Reading the interface of a minibinder against a MerR-type domain

The starting design is an 80-residue minibinder with three helices, set against a largely helical surface of its target, an HTH merR-type domain-containing protein from Actinomycetes.

Target sequence: MRITEAARRLGVSPRMLRYRESLGLLPPVRDQGSHRRFGPDELAAVSQAMELERRFDISPAELAFALRAMSEPAVAQAVRDLGVRIGRIQAPRRALDFEKEKALRLLRPR

Starting design: MKTPKERYLEMKSVADEFDSLFSDFKHSVKNDPKPRPQVKNGSKYIGDDPKQGELELILSIISDIKKIKKRVKKIEKELA

Backbone model:
């Protein structure tokens, strides 16, 4: 189907659907790059992306960033470090082991 | 217990660091967006990765930081 029909079925503007494509949130367009043909796989991918955007209250660009982090360990680690700082996740195991060792020393008779 | 000033500075530091990471990403997408691997019979694009829990953790962190950014901006507006 054409992009305008796909956008209509998904409840978004064609411009917003093309924006998501530019972010890498769609599978590659088949055949002619100037002719955007949407099949069941493309619709499913956009639907899944939009559900995550809605569920976590994030933008398409922020979702694309999260997917980038999944494939780049340095980016993923930087995000997790922020997660530790805001209290969303526990400190890395090495840091936690240090804190446990320090606490155990304070509690042990010597 | 952290003082209100220390809490503000920590929130602003988190927000600024996230904005830097996100700005680098947006610049990279504008200059050279990378295509997803092609899959003829369907897409394992989102939600099919065995690391789904890791993805949702990252999304939760991003969502929290957006809330922190709103709080920082509100504080700064009230001080202006």
């Amino acid at each position: 189907m054409r992009i305008t029909e796909a956008a209509r079925r998904l409840g978004v503007s064609p411009r917003m659907l093309r924006y998501r494509e530019s972010l890498g949130l769609l599978p590659p367009v088949r055949d002619q790059g100037s002719h955007r043909r949407f099949g069941p796989d493309e619709l499913a991918a956009v639907s899944q992306a939009m559900e995550l955007e809605r569920r976590f209250d994030i933008s398409p660009a922020e979702l694309a960033f999260a997917l980038r982090a999944m494939s780049e360990p340095a980016v993923a680690q930087a995000v997790r470090d922020l997660g530790v700082r805001i209290g969303r996740i526990q400190a890395p195991r090495r840091a936690l082991d240090f804190e446990k060792e320090k606490a155990l020393r304070l509690l042990r008779p010597r | 217990m952290k003082t209100p000033k220390e809490r503000y500075l920590e929130m602003k530091s988190v927000a600024d660091e996230f904005d830097s990471l996100f700005s680098d990403f947006k610049h990279s997408v504008k200059n050279d967006p990378k295509p997803r691997p092609q899959v003829k019979n369907g897409s394992k694009y989102i939600g099919d990765d065995p690391k789904q829990g890791e993805l949702e953790l990252i999304l939760s962190i991003i969502s929290d930081i957006k809330k922190i950014k709103k709080r920082v901006k509100k504080i700064e507006k009230e001080l202006a």

Binder helix 1 gathers F18, L21, F22 and F25 around target F65, helix 2 meets the loop containing target G24, and helix 3 rests L55 and L59 on nonpolar residues around target A66. None of these binders was made or tested; all structures and outcomes are predictions. Each candidate is built from and compared with the incumbent, the best design so far. Residues belong to the binder unless marked as the target's.

1. Problem: What do L59V, S63Y and K66M do in helix 3? Solution: Predicted binding holds level, and the incumbent stays. The smaller V59 keeps target F56 and I58 but loses target L52, L63 and A66. M66 forfeits a salt bridge to target E62. Y63 trades a backbone hydrogen bond for contact with target D57 and I58, perhaps compensating.

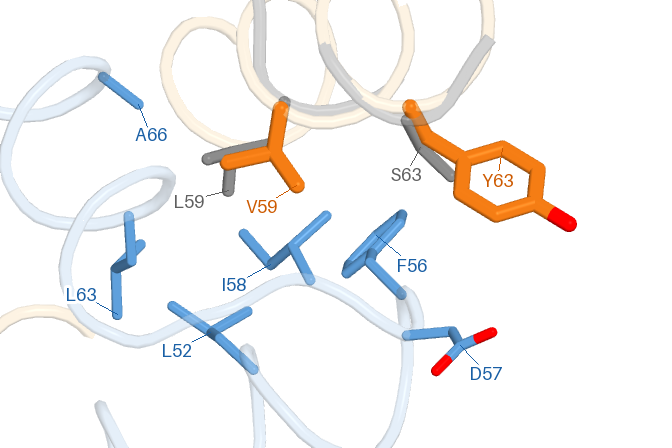
L59V and S63Y near target F56, D57 and I58, with old side chains gray, new ones orange and target residues blue. Only one of the repeated predictions is pictured each time, with dashes for its possible hydrogen bonds; the discussion ignores those that don't recur across predictions.

2. Problem: How do N31E, S43A and S60E, one per helix, fare? Solution: The candidate ties in silico and is set aside. E60 leans on target F56, which serine only grazed, but E31 has no lasting contact and A43 merely brushes target Q48.

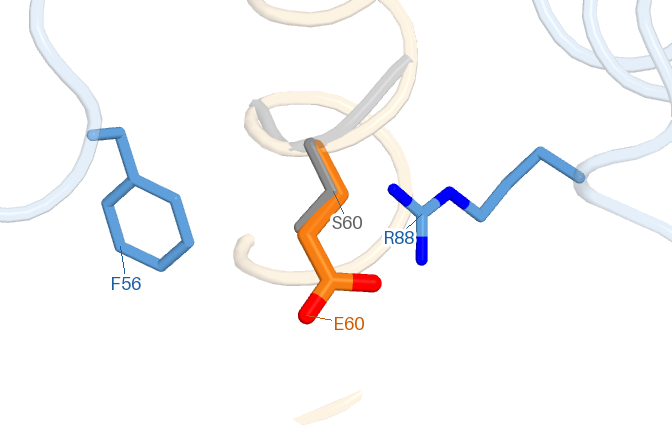
S60E beside target F56 and R88.

3. Problem: What follows from K40S, N41E and S43A in helix 2? Solution: The modelled interaction is much the same, so none is kept. The old side chains have no stable hold on the target, and their replacements add only a glancing contact between S40 and target G24.

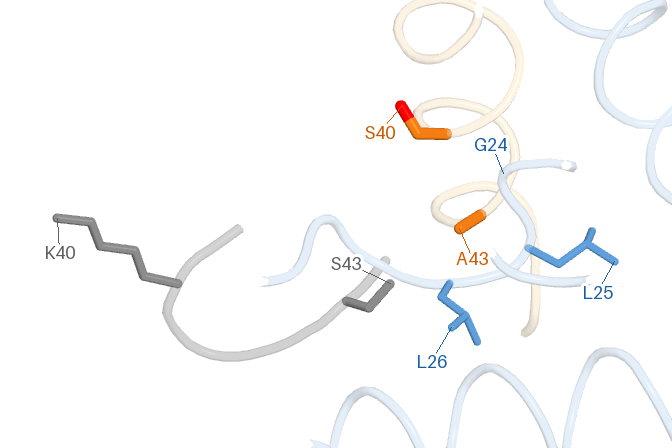
S43A and K40S near target G24, L25 and L26, with the old binder overlaid on the new pose.

4. Problem: Does Q38V in helix 2, with L55M and I62V in helix 3, alter binding? Solution: Little difference is predicted, and the incumbent remains. V38 gains target L67 and a backbone hydrogen bond with target G24. M55 reaches target L52, but both helix 3 positions lose target A66, so gains and losses may cancel.

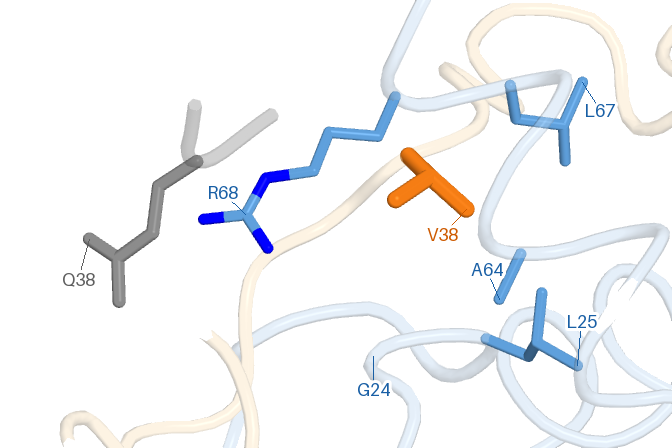
Q38V near target G24 and L67, with the old binder overlaid on the new pose.

5. Problem: What about Q38S and S43A in helix 2, with K66N in helix 3? Solution: This candidate is predicted to bind about as tightly and is not adopted. A43 meets target Q48. N66 gives up the backbone of target D57 and replaces the salt bridge to target E62 with a hydrogen bond.

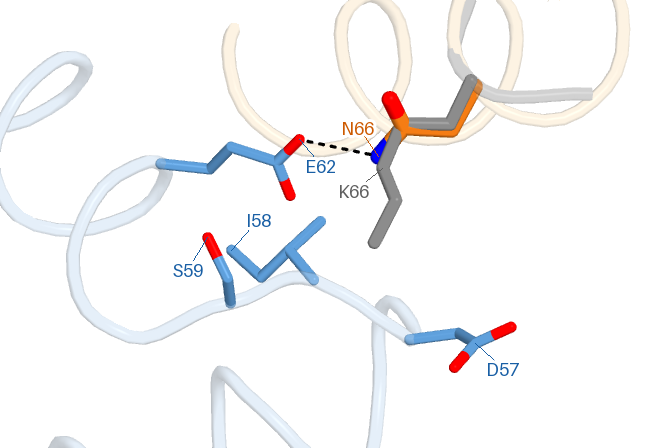
K66N beside target D57 and E62.

6. Problem: How does F25S in helix 1 fare with E56I and S63D in helix 3? Solution: The set is predicted to diminish binding and is dropped. S25 hydrogen-bonds to target R68 but lacks the ring that spanned target A64, F65 and R68. I56 loses the salt bridge to target R55, and D63 puts negative charge beside target D57. Any of these could contribute.

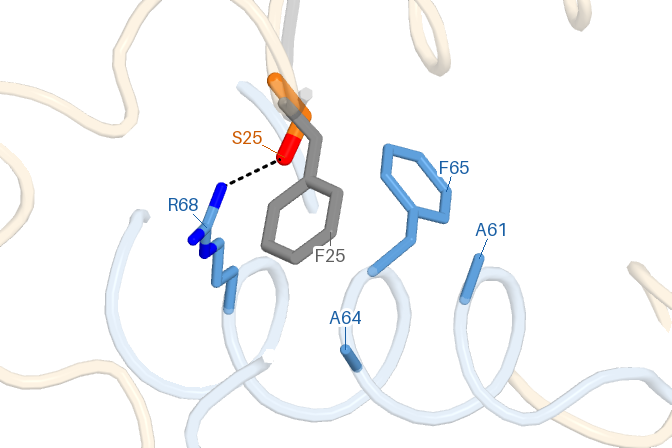
F25S among target A64, F65 and R68.

7. Problem: What happens with F25L in helix 1 and I65N in helix 3? Solution: The modelled interaction gets weaker, so the incumbent stands. L25 stays nonpolar but exchanges target A64 for target V75, while polar N65 loses hold of target L82. The cost may come from either the missing ring or the missing isoleucine.

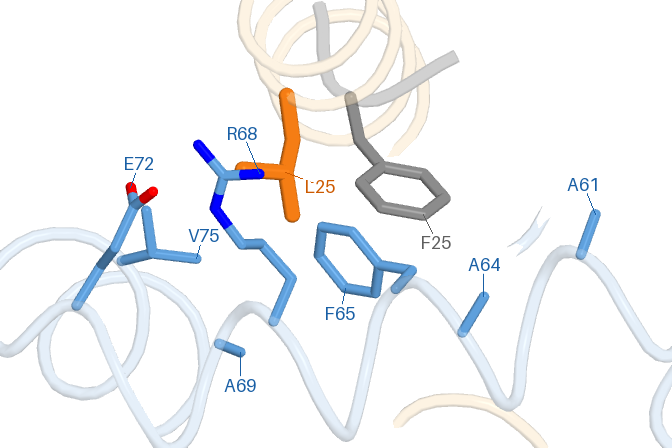
F25L near target A64, F65, R68 and V75.

8. Problem: What do M1S and K2M at the N-terminus do alongside P35A in helix 2? Solution: They are predicted to boost binding, and all pass into the new incumbent. None of these positions has a lasting target contact before or after, so their contacts do not explain it. Elsewhere E10 gains a salt bridge to target R85, possibly an indirect effect.

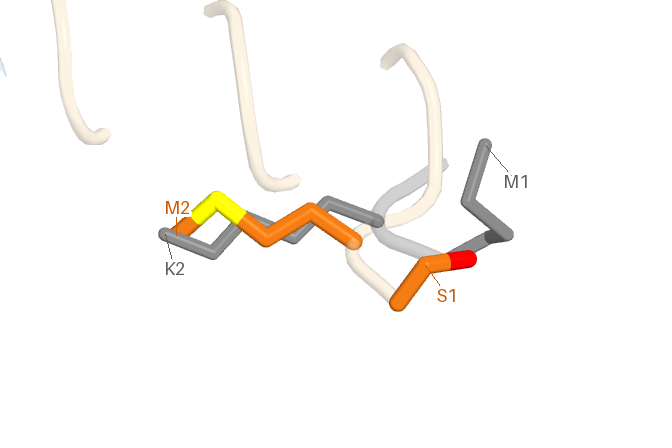
K2M and M1S, with no target residue near enough to draw.

9. Problem: How do S28Y in helix 1 and V39Q in helix 2 compare? Solution: They match the incumbent in silico and are left behind. Y28 only skims target R68, where serine made a hydrogen bond, and Q39 leaves target L67. Neither contact seems essential in this design.

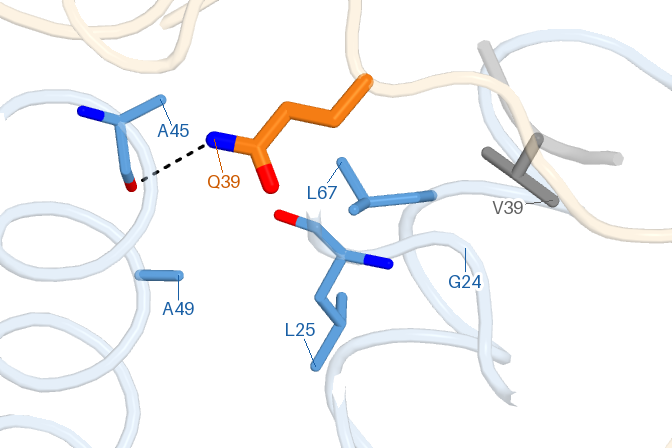
V39Q near target G24, L25 and L67, with the old binder overlaid on the new pose.

10. Problem: What comes of V14I and S28E in helix 1, with E54Q in helix 3? Solution: Predicted affinity hardly moves, and nothing is carried forward. I14 covers target R85 and I86 as valine did. E28 gains a salt bridge to target R68 while Q54 loses one to target R80, plausibly an even trade.

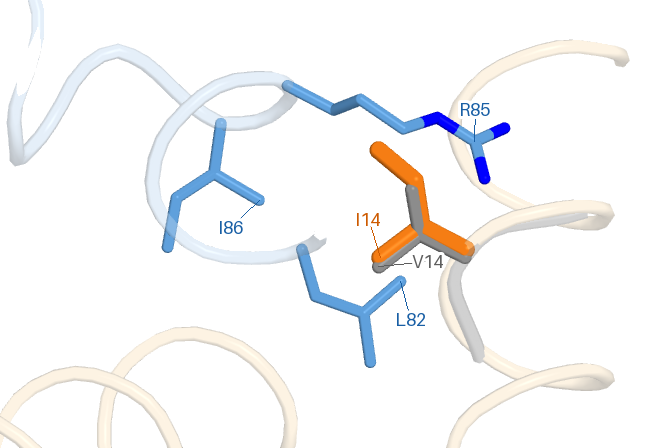
V14I beside target L82, R85 and I86.

11. Problem: What is the effect of P37E in helix 2 and L57W in helix 3? Solution: The candidate is predicted to bind more tightly and becomes the incumbent. E37 has no lasting contact. Where leucine met target I89, W57 lies against target R80, and an aromatic ring generally suits arginine. The pose also shifts, bringing R7 and E10 onto target I89 while S60 and I61 leave target R88. Neither change can be credited alone.

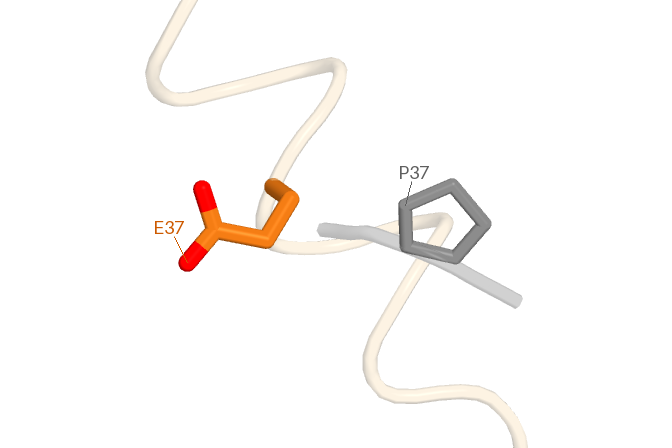
P37E, with the old binder overlaid on the new pose and no target residue near enough to draw.

12. Problem: Do Y45D in helix 2 and I75M in helix 3 matter? Solution: The modelled interaction holds steady, and the incumbent is retained. D45 gives up tyrosine's contact with target M70, perhaps tolerable because K51, E54 and L55 also cover that residue. Position 75 stays off the interface.

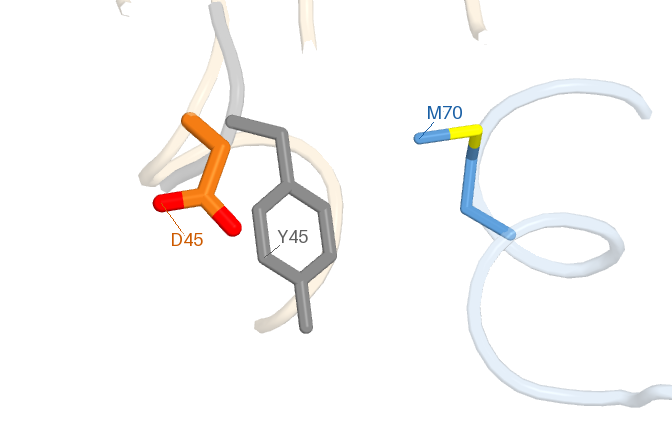
Y45D beside target M70.

13. Problem: How do I46V in the loop before helix 3 and R71L within that helix fare? Solution: The result is a tie in silico, and neither is kept. The shorter V46 retains target Q48 and L52 but loses target A49 and L67. L71 finds target F98 and A103, which may offset the loss.

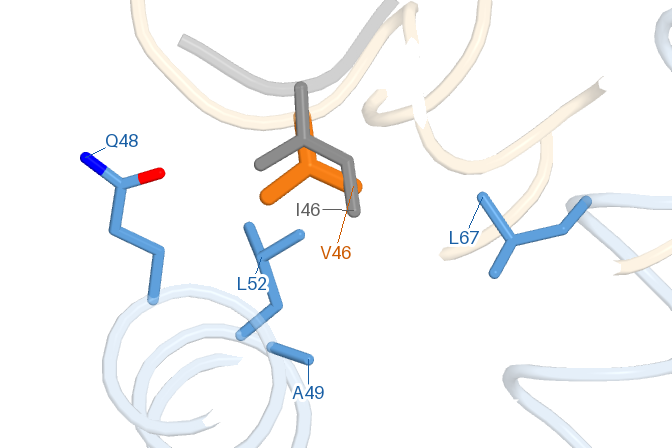
I46V among target Q48, A49, L52 and L67.

14. Problem: What do R7K and S13E do in helix 1? Solution: Binding is predicted to stay similar, leaving the incumbent in place. K7 loses arginine's hydrogen bond to the backbone of target I89 and approaches the like charge of target R93. E13 turns a hydrogen bond with target R85 into a salt bridge, possibly balancing this.

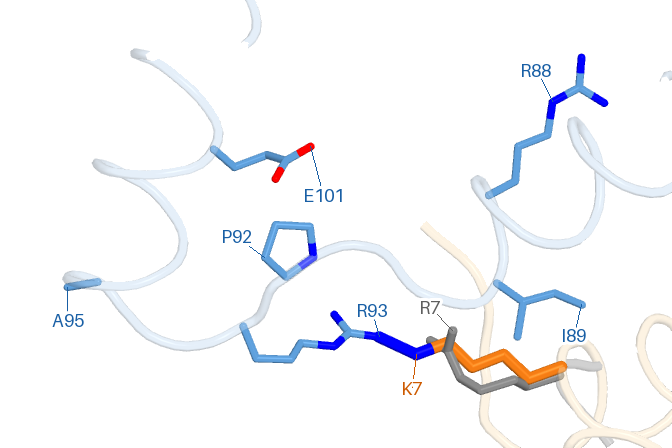
R7K near target I89 and R93.

15. Problem: What if R7K is paired instead with I68L in helix 3? Solution: Predicted binding is again level, and the pair is set aside. K7 only grazes target I89, and L68 loosens the contact with target I86. With no evident compensation, both original contacts appear to contribute little.

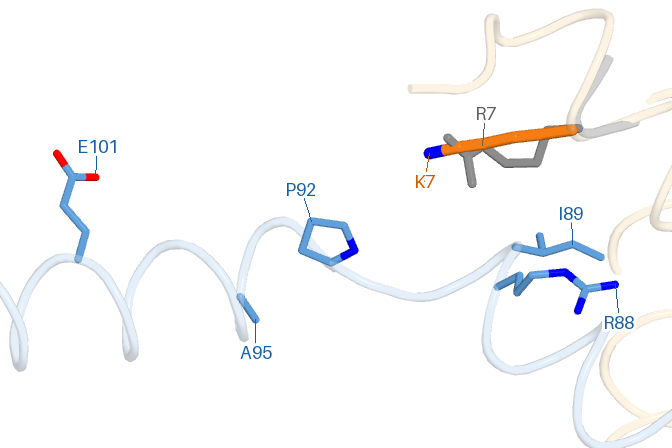
R7K near target R88, I89 and P92.

16. Problem: What results from I46L in the loop and E56D in helix 3? Solution: The modelled complex is about as stable, so the incumbent continues. L46 keeps target Q48 and L67 but loses target A49 and L52. Though shorter, D56 preserves both the salt bridge to target R55 and contact with target F56.

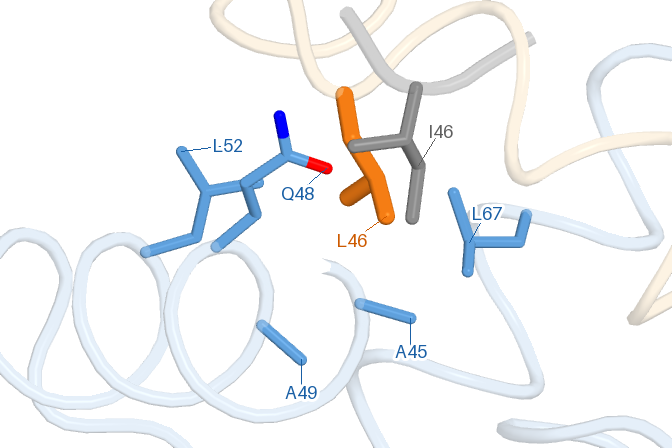
I46L among target Q48, A49, L52 and L67.

17. Problem: How do Q38E and V39S in helix 2 perform with K66Y in helix 3? Solution: They are predicted to destabilize the complex and are discarded. E38 loses a hydrogen bond to target R68 and nears the like charge of target E72. S39 bonds to target R68 but abandons target G24, L25, A64 and L67. Y66 loses the salt bridge to target E62. Earlier candidates tolerated other changes at each position, so these particular residues, their combination or the shifted pose may be responsible.

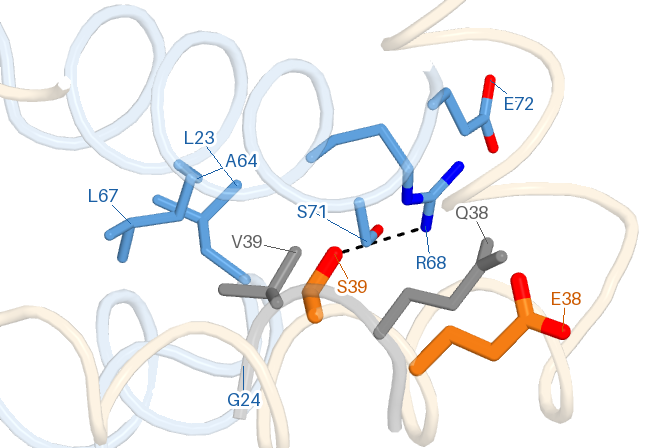
V39S and Q38E near target L67, R68 and E72.

18. Problem: What do F25V, R36D and I61L, one per helix, produce? Solution: The candidate underperforms in silico and is not kept. V25 loses target A64, D36 leaves target S22, and L61 exchanges target R80 for target I86. Serine and leucine at position 25 also lost target A64, which suggests the ring matters, although no candidate isolates it.

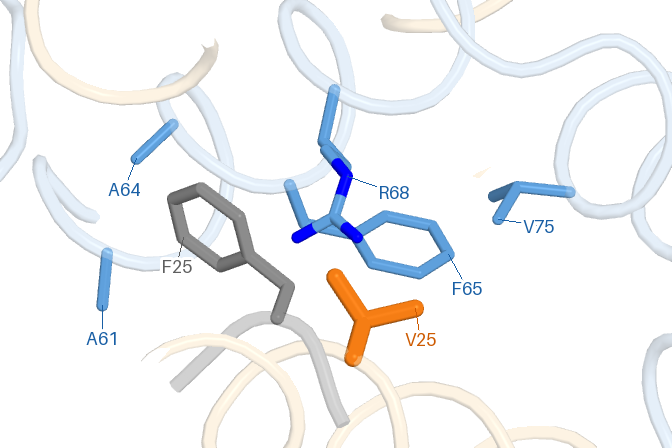
F25V near target A64, F65, R68 and V75.

The best design overall is candidate 11, which carries M1S, K2M, P35A, P37E and L57W and is predicted to bind far more tightly than the start.

Final design: SMTPKERYLEMKSVADEFDSLFSDFKHSVKNDPKAREQVKNGSKYIGDDPKQGELEWILSIISDIKKIKKRVKKIEKELA

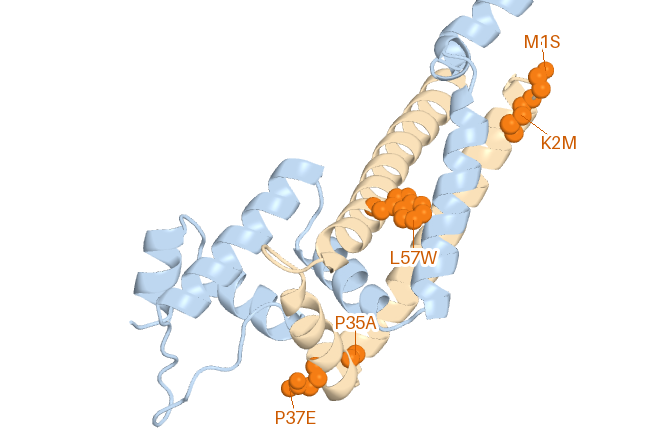
The final complex, with the target pale blue, the binder pale orange and side chains that differ from the start as orange spheres.

For this target, the predictions favor a broad nonpolar face bordered by complementary charges. Aromatic F18, F22 and F25 surround target F65, while aliphatic V39, I46, L55 and L59 cover the patch around target L52 and L67, and V14 and I65 meet target L82 and I86. Acidic E10 and E17 pair with target R85, an acid at position 56 with target R55, and K66 with target E62, though that last pairing is sometimes dispensable. The favored design also sets W57 against target R80 and lacks prolines at 35 and 37, without any of these being shown to help alone. Judging from combined changes, the predictions disfavor shrinking F25, making I65 polar, and placing acids beside target D57 or E72.